Q: The target is the bacterial exodeoxyribonuclease 7 small subunit: MSKEISSLSYEQARDELQEVVQQLEQQNVSLESSMALWERGEALAKHCEEWLSGARKKLDKASKERQTK

The starting nanobody, numbered sequentially along its chain, is: QVQLVESGGGLAKPGGSLRLSCVATGTILAIYAMGWYRQAPGKDRELVAEIRSLGRTNYADSVKGRFTISRDDAKNAVYLQMSDLKSEDTAVYYCNIDIYAPGRPPGGLDSYWGQGTRVTVSS

The predicted pose of the binder on its target:
Amino acid sequence: MSKEISSLSYEQARDELQEVVQQLEQQNVSLESSMALWERGEALAKHCEEWLSGARKKLDKASKERQTK
Amino acid sequence: QVQLVESGGGLAKPGGSLRLSCVATGTILAIYAMGWYRQAPGKDRELVAEIRSLGRTNYADSVKGRFTISRDDAKNAVYLQMSDLKSEDTAVYYCNIDIYAPGRPPGGLDSYWGQGTRVTVSS
């Protein structure tokens, strides 16, 4: 399984983002670990947002095509 | 900066069991996953099992139902319980840890590998 974010499916990125957030919420997380987790989490969130934005555009286009002749 | 020490390999008979252990030492940042890979002579290294930070597991189809991965977060250790061993399981088994790495590039992972432990299954 590829671990580069660009290669992740939406579900894979969402699942890893949950893991990143849970680790950030643990007690006694070092500054260095928090920075690494935050950087990964931001990239995962952007990947998820881009996927959802693309899906929304496809749905909007399909809806428009249904409404126009 | 991270060292992995594997143990538990050796000779087993078909149908037998072995338990592999791996302990990570050094500066361990947040863990993405720990796992086991194997490489038989003349073949590519393949994933055997991995366990993610919140416990999600993934197994190769060839070992499902026979092998169990587990981890001990307090020790930064990962274990592979191998049961119902087959000659096809003969390989060098490598411990792996992936950790989150700051500034390299942002959002990246660093991978660390053990030197491997040999498992031989023969009658």

A: Every structure and binding outcome here is predicted, not measured.

Q: The first design edits the binder's alanine 30 to asparagine, tyrosine 32 to aspartate and leucine 54 to arginine. On the target, Ala30 contacts Ser33 and Leu37, Tyr32 meets Lys3 and Glu16, and Leu54 meets Glu19 and Gln22. Is this bad news for binding?

A: Yes, very bad news, as predicted. No reliable pose emerges. Aspartate may be repelled by the target's Glu16, though any of the edits could be responsible. The starting nanobody remains the template.

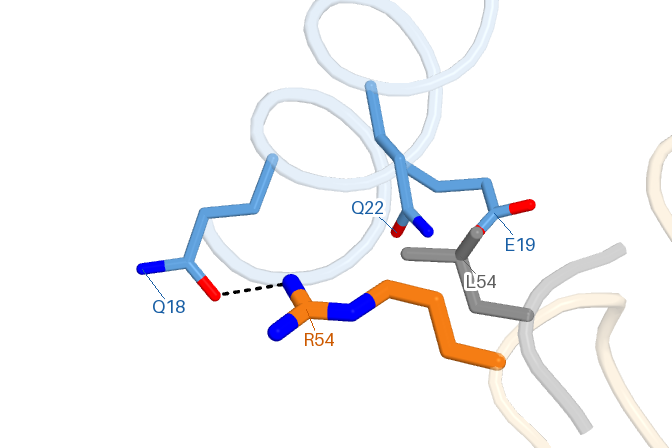
Leucine 54 to arginine near target Gln18, Glu19 and Gln22, with the old side chain gray, the new one orange and target residues blue. Each close-up shows one of several predicted models, with close polar atoms joined by dashes; the text follows the consensus of the predictions, so the two can differ.

Q: Take leucine 29 to arginine, alanine 30 to threonine and tyrosine 100 to phenylalanine. Leu29 rests on target Glu32, while Tyr100 hydrogen-bonds to target Glu16 and lies against Val20, Ala36, Leu37 and Arg40. What's the effect on binding?

A: Strongly negative, in the prediction, with no dependable pose. Phenylalanine lacks the hydroxyl that bonds to target Glu16, but that loss isn't tested alone.

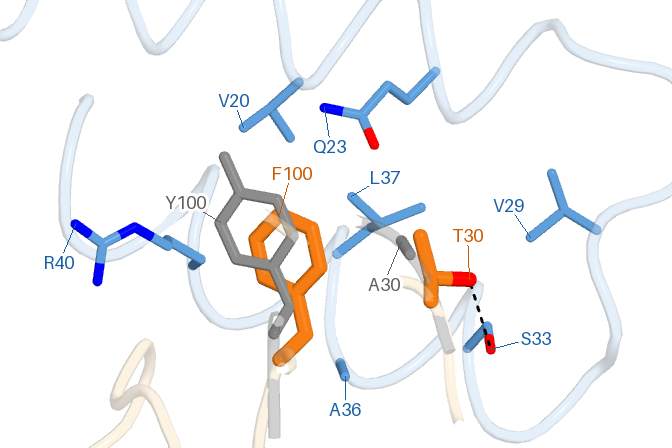
Tyrosine 100 to phenylalanine and alanine 30 to threonine near target Val20, Ser33, Ala36, Leu37 and Arg40.

Q: Would you expect arginine 56 to asparagine, aspartate 98 to glutamine and proline 102 to serine to destabilise the complex? Arg56 and Asp98 form salt bridges with target Asp15 and Lys3, and Pro102 sits on target Glu32 and Ala36.

A: No, predicted stability stays about the same, and the template stands. Both salt bridges go, as does the bond from binder Tyr100 to target Glu16. Ser102 keeps the contact with target Ala36 and hydrogen-bonds to Glu39, which may compensate.

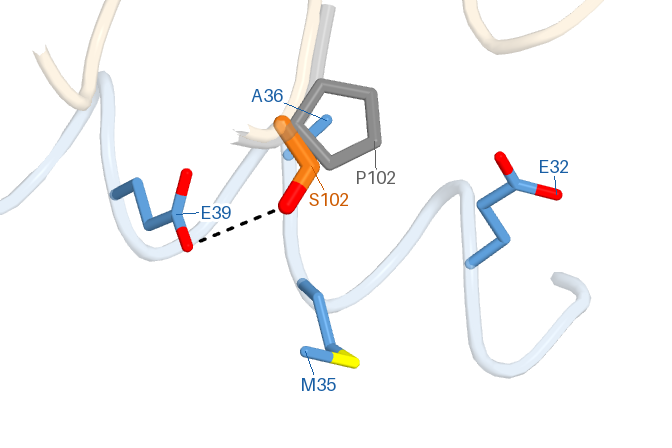
Proline 102 to serine near target Glu32, Met35, Ala36 and Glu39.

Q: Is arginine 56 to asparagine worth pursuing with aspartate 98 to serine and glycine 108 to aspartate? Gly108 only grazes target Arg40.

A: No, it is predicted to bind far worse, without a credible pose. Asn56 was tolerated in the previous design, so suspicion falls on the other edits. The CDR3 loop may need glycine's flexibility at 108.

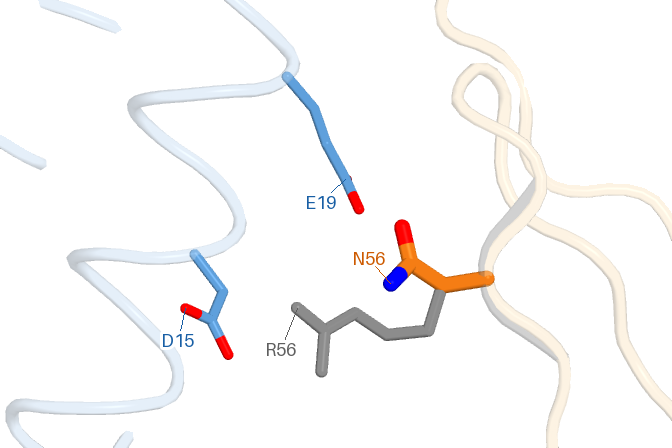
Arginine 56 to asparagine, overlaid on the earlier pose, near target Asp15 and Glu19.

Q: Rate isoleucine 31 to serine, tyrosine 32 to asparagine and glycine 107 to glutamate: helps, hurts, or neutral? The backbones of Ile31 and Gly107 hydrogen-bond to target Gln23 and Arg40, respectively.

A: It hurts predicted binding badly, and no pose is convincing. Backbone bonds need no particular side chain, but shrinking two bulky CDR1 residues may unsettle the loop that presents one of them.

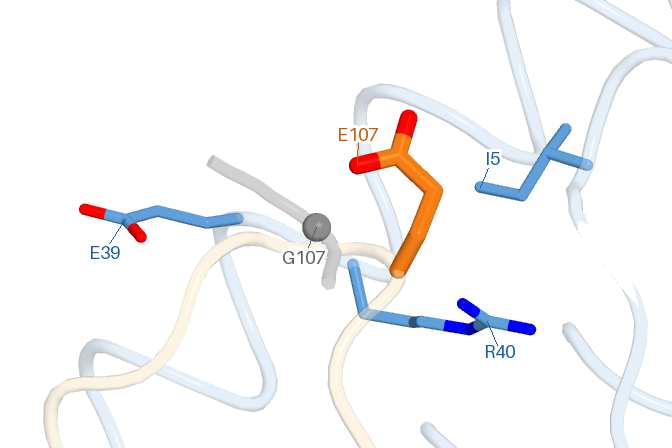
Glycine 107 to glutamate near target Ile5, Glu39 and Arg40.

Q: Do leucine 29 to glycine, glycine 107 to lysine and leucine 109 to isoleucine leave binding intact? Leu109 lies against target Lys3 and Arg40.

A: Yes, and predicted binding improves, making this the template. Lys107 keeps the backbone bond to target Arg40, and Ile109 keeps leucine's partners, probably suiting their long hydrocarbon stems. Gly29 just brushes target Ser33, and binder Tyr100 loses target Ala36. These contacts don't explain the gain.

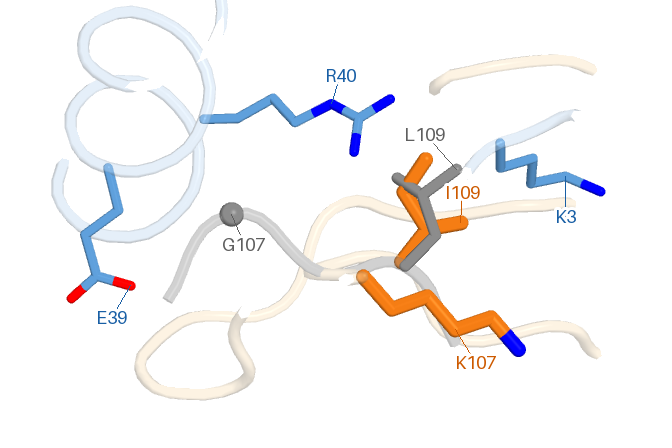
Leucine 109 to isoleucine and glycine 107 to lysine near target Lys3, Glu39 and Arg40.

Q: Are serine 53 to arginine, aspartate 98 to valine and isoleucine 109 to serine bad news? Ser53 hydrogen-bonds to target Gln23, and the other two both contact target Lys3.

A: Yes, predicted binding falls sharply, with no trustworthy pose. Removing both a countercharge and a hydrophobic neighbour from target Lys3 may be too much at once.

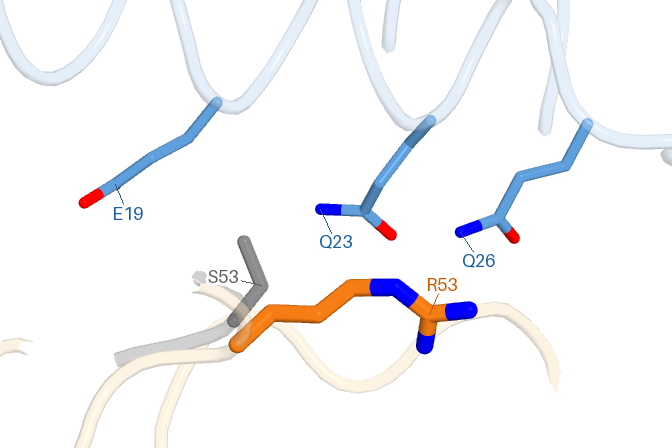
Serine 53 to arginine, overlaid on the earlier pose, near target Glu19, Gln23 and Gln26.

Q: What's the effect of alanine 30 to arginine, leucine 54 to phenylalanine and arginine 56 to asparagine? The old residues touch target Ser33 and Leu37, Glu19 and Gln22, and Asp15, respectively.

A: Strongly negative, by prediction, and the pose is unresolved. Arginine may not fit where the binder's small Ala30 meets the target helix.

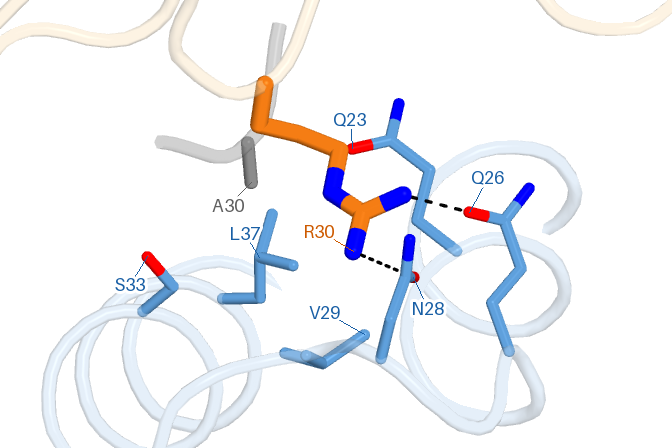
Alanine 30 to arginine near target Gln23, Val29, Ser33 and Leu37.

Q: Would tyrosine 32 to methionine, leucine 54 to tryptophan and proline 102 to leucine destabilise the complex? In this template, Pro102 covers target Glu32, Met35 and Ala36.

A: Yes, it is likely much destabilised. Trp54 adds hydrogen bonds to target Gln22 and the Glu19 backbone. However, Met32 loses target Glu16, Leu102 trades target Glu32 for Glu39, and binder Ala30 loses its backbone bond to target Ser33. Larger side chains at 54 and 102 may shift the fit despite the extra bonds.

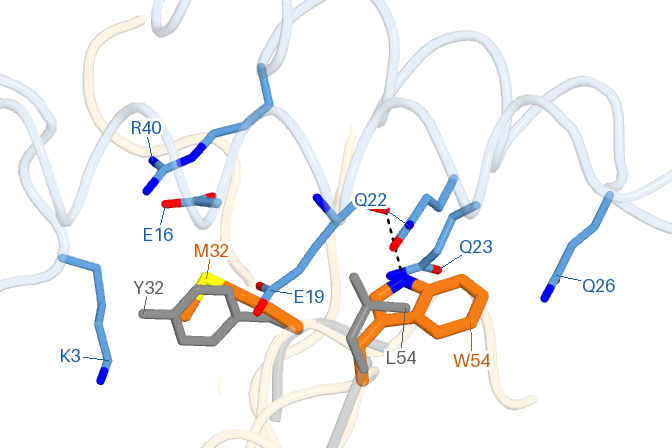
Leucine 54 to tryptophan and tyrosine 32 to methionine near target Lys3, Glu16, Glu19 and Gln22.

Q: Is arginine 52 to leucine, with serine 53 to histidine and isoleucine 109 to leucine, worth pursuing? Arg52 forms a salt bridge with target Glu19.

A: No, predicted binding is far worse, and no pose is reliable. Leu109 merely restores the starting residue, so the CDR2 edits are likelier causes, particularly losing the charge opposite target Glu19.

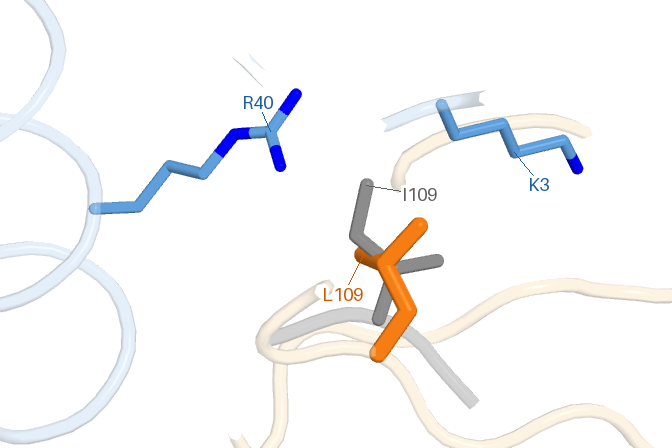
Isoleucine 109 to leucine near target Lys3 and Arg40.

Q: How do you rate tyrosine 32 to serine, alanine 101 to glycine and proline 106 to threonine? Ala101 skims target Ala36, and Pro106 skims target Glu4, Ile5 and Arg40.

A: It hurts predicted binding. Thr106 and binder Asn96 pick up target Lys3, but Ser32 hardly reaches target Glu16. Binder Pro102 loses target Glu32 and Ala36, and Ala30 loses its bond to target Ser33. A missing aromatic ring and a looser CDR3 could both contribute.

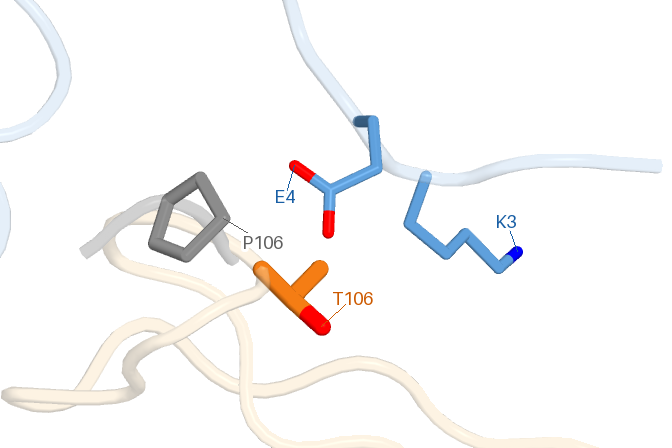
Proline 106 to threonine near target Lys3 and Glu4.

Q: Do isoleucine 31 to histidine, tyrosine 100 to arginine and arginine 104 to leucine leave binding intact? Ile31 bonds to target Gln23, Tyr100 spans both target helices, and Arg104 has no lasting contact.

A: No, predicted binding is severely impaired, with no settled pose. Arginine at 100 would put a charge beside the target's hydrophobic Val20 and Leu37 and positive Arg40, a plausible mismatch.

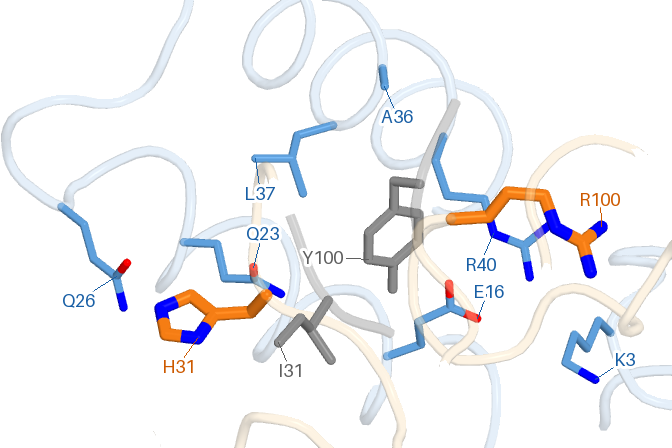
Tyrosine 100 to arginine and isoleucine 31 to histidine, overlaid on the earlier pose, near target Glu16, Gln23, Leu37 and Arg40.

Q: Are serine 53 to tyrosine, proline 106 to aspartate and lysine 107 to glycine bad news? Ser53 bonds to target Gln23, Pro106 is peripheral, and Lys107's backbone bonds to target Arg40.

A: No, the prediction is good news, and this becomes the template. Tyr53 lies across target Glu19, Gln22 and Gln23. Asp106 makes only glancing contacts, Gly107 retains the backbone bond, and binder Ala30 loses its bond to target Ser33. The ring's broader coverage may explain the gain, though it isn't isolated.

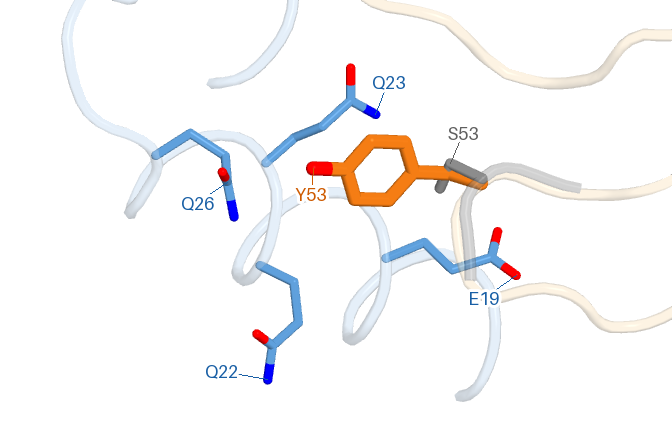
Serine 53 to tyrosine near target Glu19, Gln22, Gln23 and Gln26.

Q: What's the effect of isoleucine 31 to proline, tyrosine 32 to leucine and tyrosine 53 to asparagine? Ile31 still bonds to target Gln23, and Tyr32 still meets target Lys3 and Glu16.

A: Strongly negative, as modelled. Pro31 loses the backbone bond, perhaps because proline has no amide hydrogen. Leu32 keeps only target Glu16, Asn53 keeps only target Gln23, with a hydrogen bond, and binder Pro102 loses target Met35. The smaller residues seem unable to replace the rings.

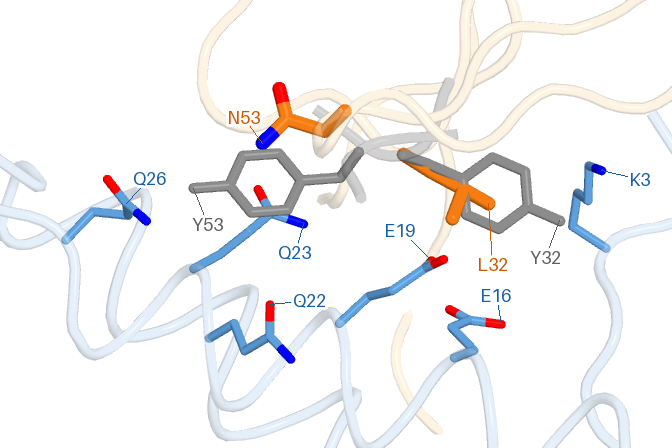
Tyrosine 53 to asparagine and tyrosine 32 to leucine near target Lys3, Glu16, Glu19, Gln22 and Gln23.

Q: Would alanine 30 to glutamine, glycine 103 to glutamate and isoleucine 109 to aspartate destabilise the complex? Ala30 touches target Leu37, Gly103's backbone bonds to target Glu39, and Ile109 meets target Lys3 and Arg40.

A: Yes, it is likely greatly destabilised, leaving no credible pose. Glu103 could repel target Glu39, while Asp109 gives up a hydrophobic surface.

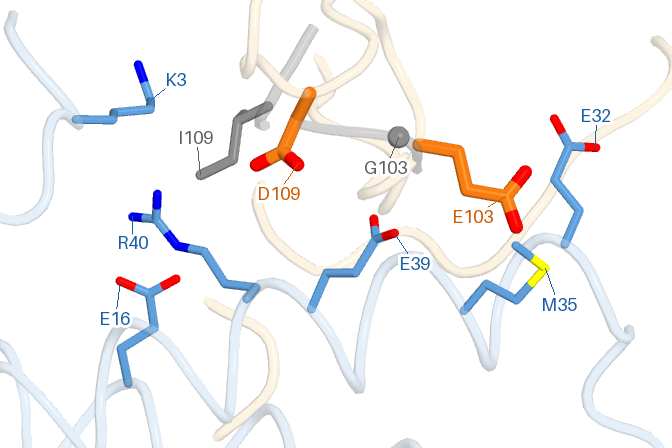
Isoleucine 109 to aspartate and glycine 103 to glutamate, overlaid on the earlier pose, near target Lys3, Glu39 and Arg40.

Q: Is leucine 54 to asparagine, with proline 102 to glutamate and isoleucine 109 to glutamine, worth pursuing? The old residues cover target Glu19 and Gln22, Glu32, Met35 and Ala36, and Lys3 and Arg40, respectively.

A: No, it is predicted to bind worse. Asn54 hydrogen-bonds to target Glu19 but loses Gln22, and Glu102 sits near target Glu32 and Glu39, probably repelling them. Gln109 moves to target Ser2, while binder Tyr32 and Asp98 no longer rest against target Lys3.

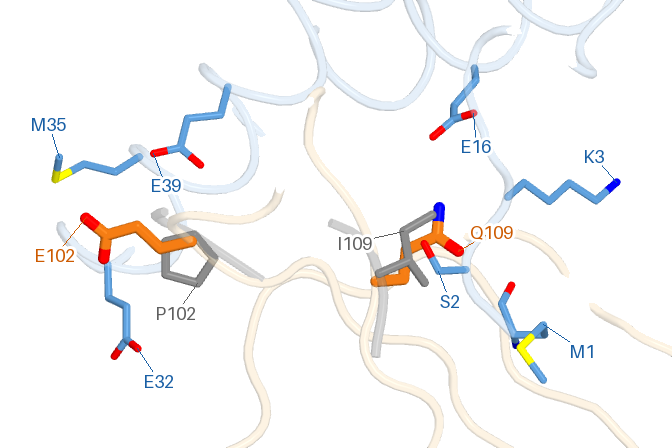
Proline 102 to glutamate and isoleucine 109 to glutamine near target Ser2, Lys3, Glu32 and Glu39.

Q: Which design comes out best?

A: The template carrying leucine 29 to glycine, serine 53 to tyrosine, proline 106 to aspartate and leucine 109 to isoleucine. It is predicted to bind far better than the start, with a confidently modelled interface.

Its sequence is: QVQLVESGGGLAKPGGSLRLSCVATGTIGAIYAMGWYRQAPGKDRELVAEIRYLGRTNYADSVKGRFTISRDDAKNAVYLQMSDLKSEDTAVYYCNIDIYAPGRPDGGIDSYWGQGTRVTVSS

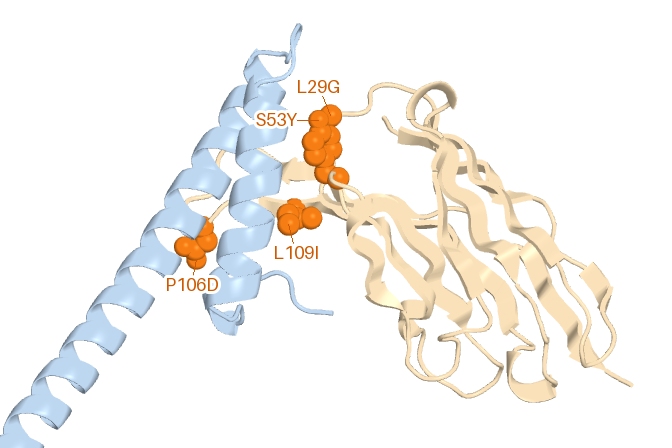
The final complex, with the target pale blue, the binder pale orange and side chains that differ from the start as orange spheres.

Q: What does this target want from a binder?

A: Edits always came in threes, so single-position preferences are inferences. The predictions favor broad side chains lying across the target's helices and long polar residues: binder Tyr100 on target Val20, Leu37 and Arg40, Tyr32 on target Lys3 and Glu16, Tyr53 and Leu54 on target Glu19 and Gln22, and Ile109 on target Lys3 and Arg40.

They also favor a small residue at binder position 30, a compact one at 102, and preserved backbone bonds from 31, 103 and 107. Binder Arg52 suits target Glu19, while the salt bridges from Arg56 and Asp98 appear more negotiable.

They argue against replacing the binder's Tyr32 or Tyr100, enlarging Ala30, making 109 polar, or placing acidic side chains at 102 or 103, beside the target's Glu32 and Glu39.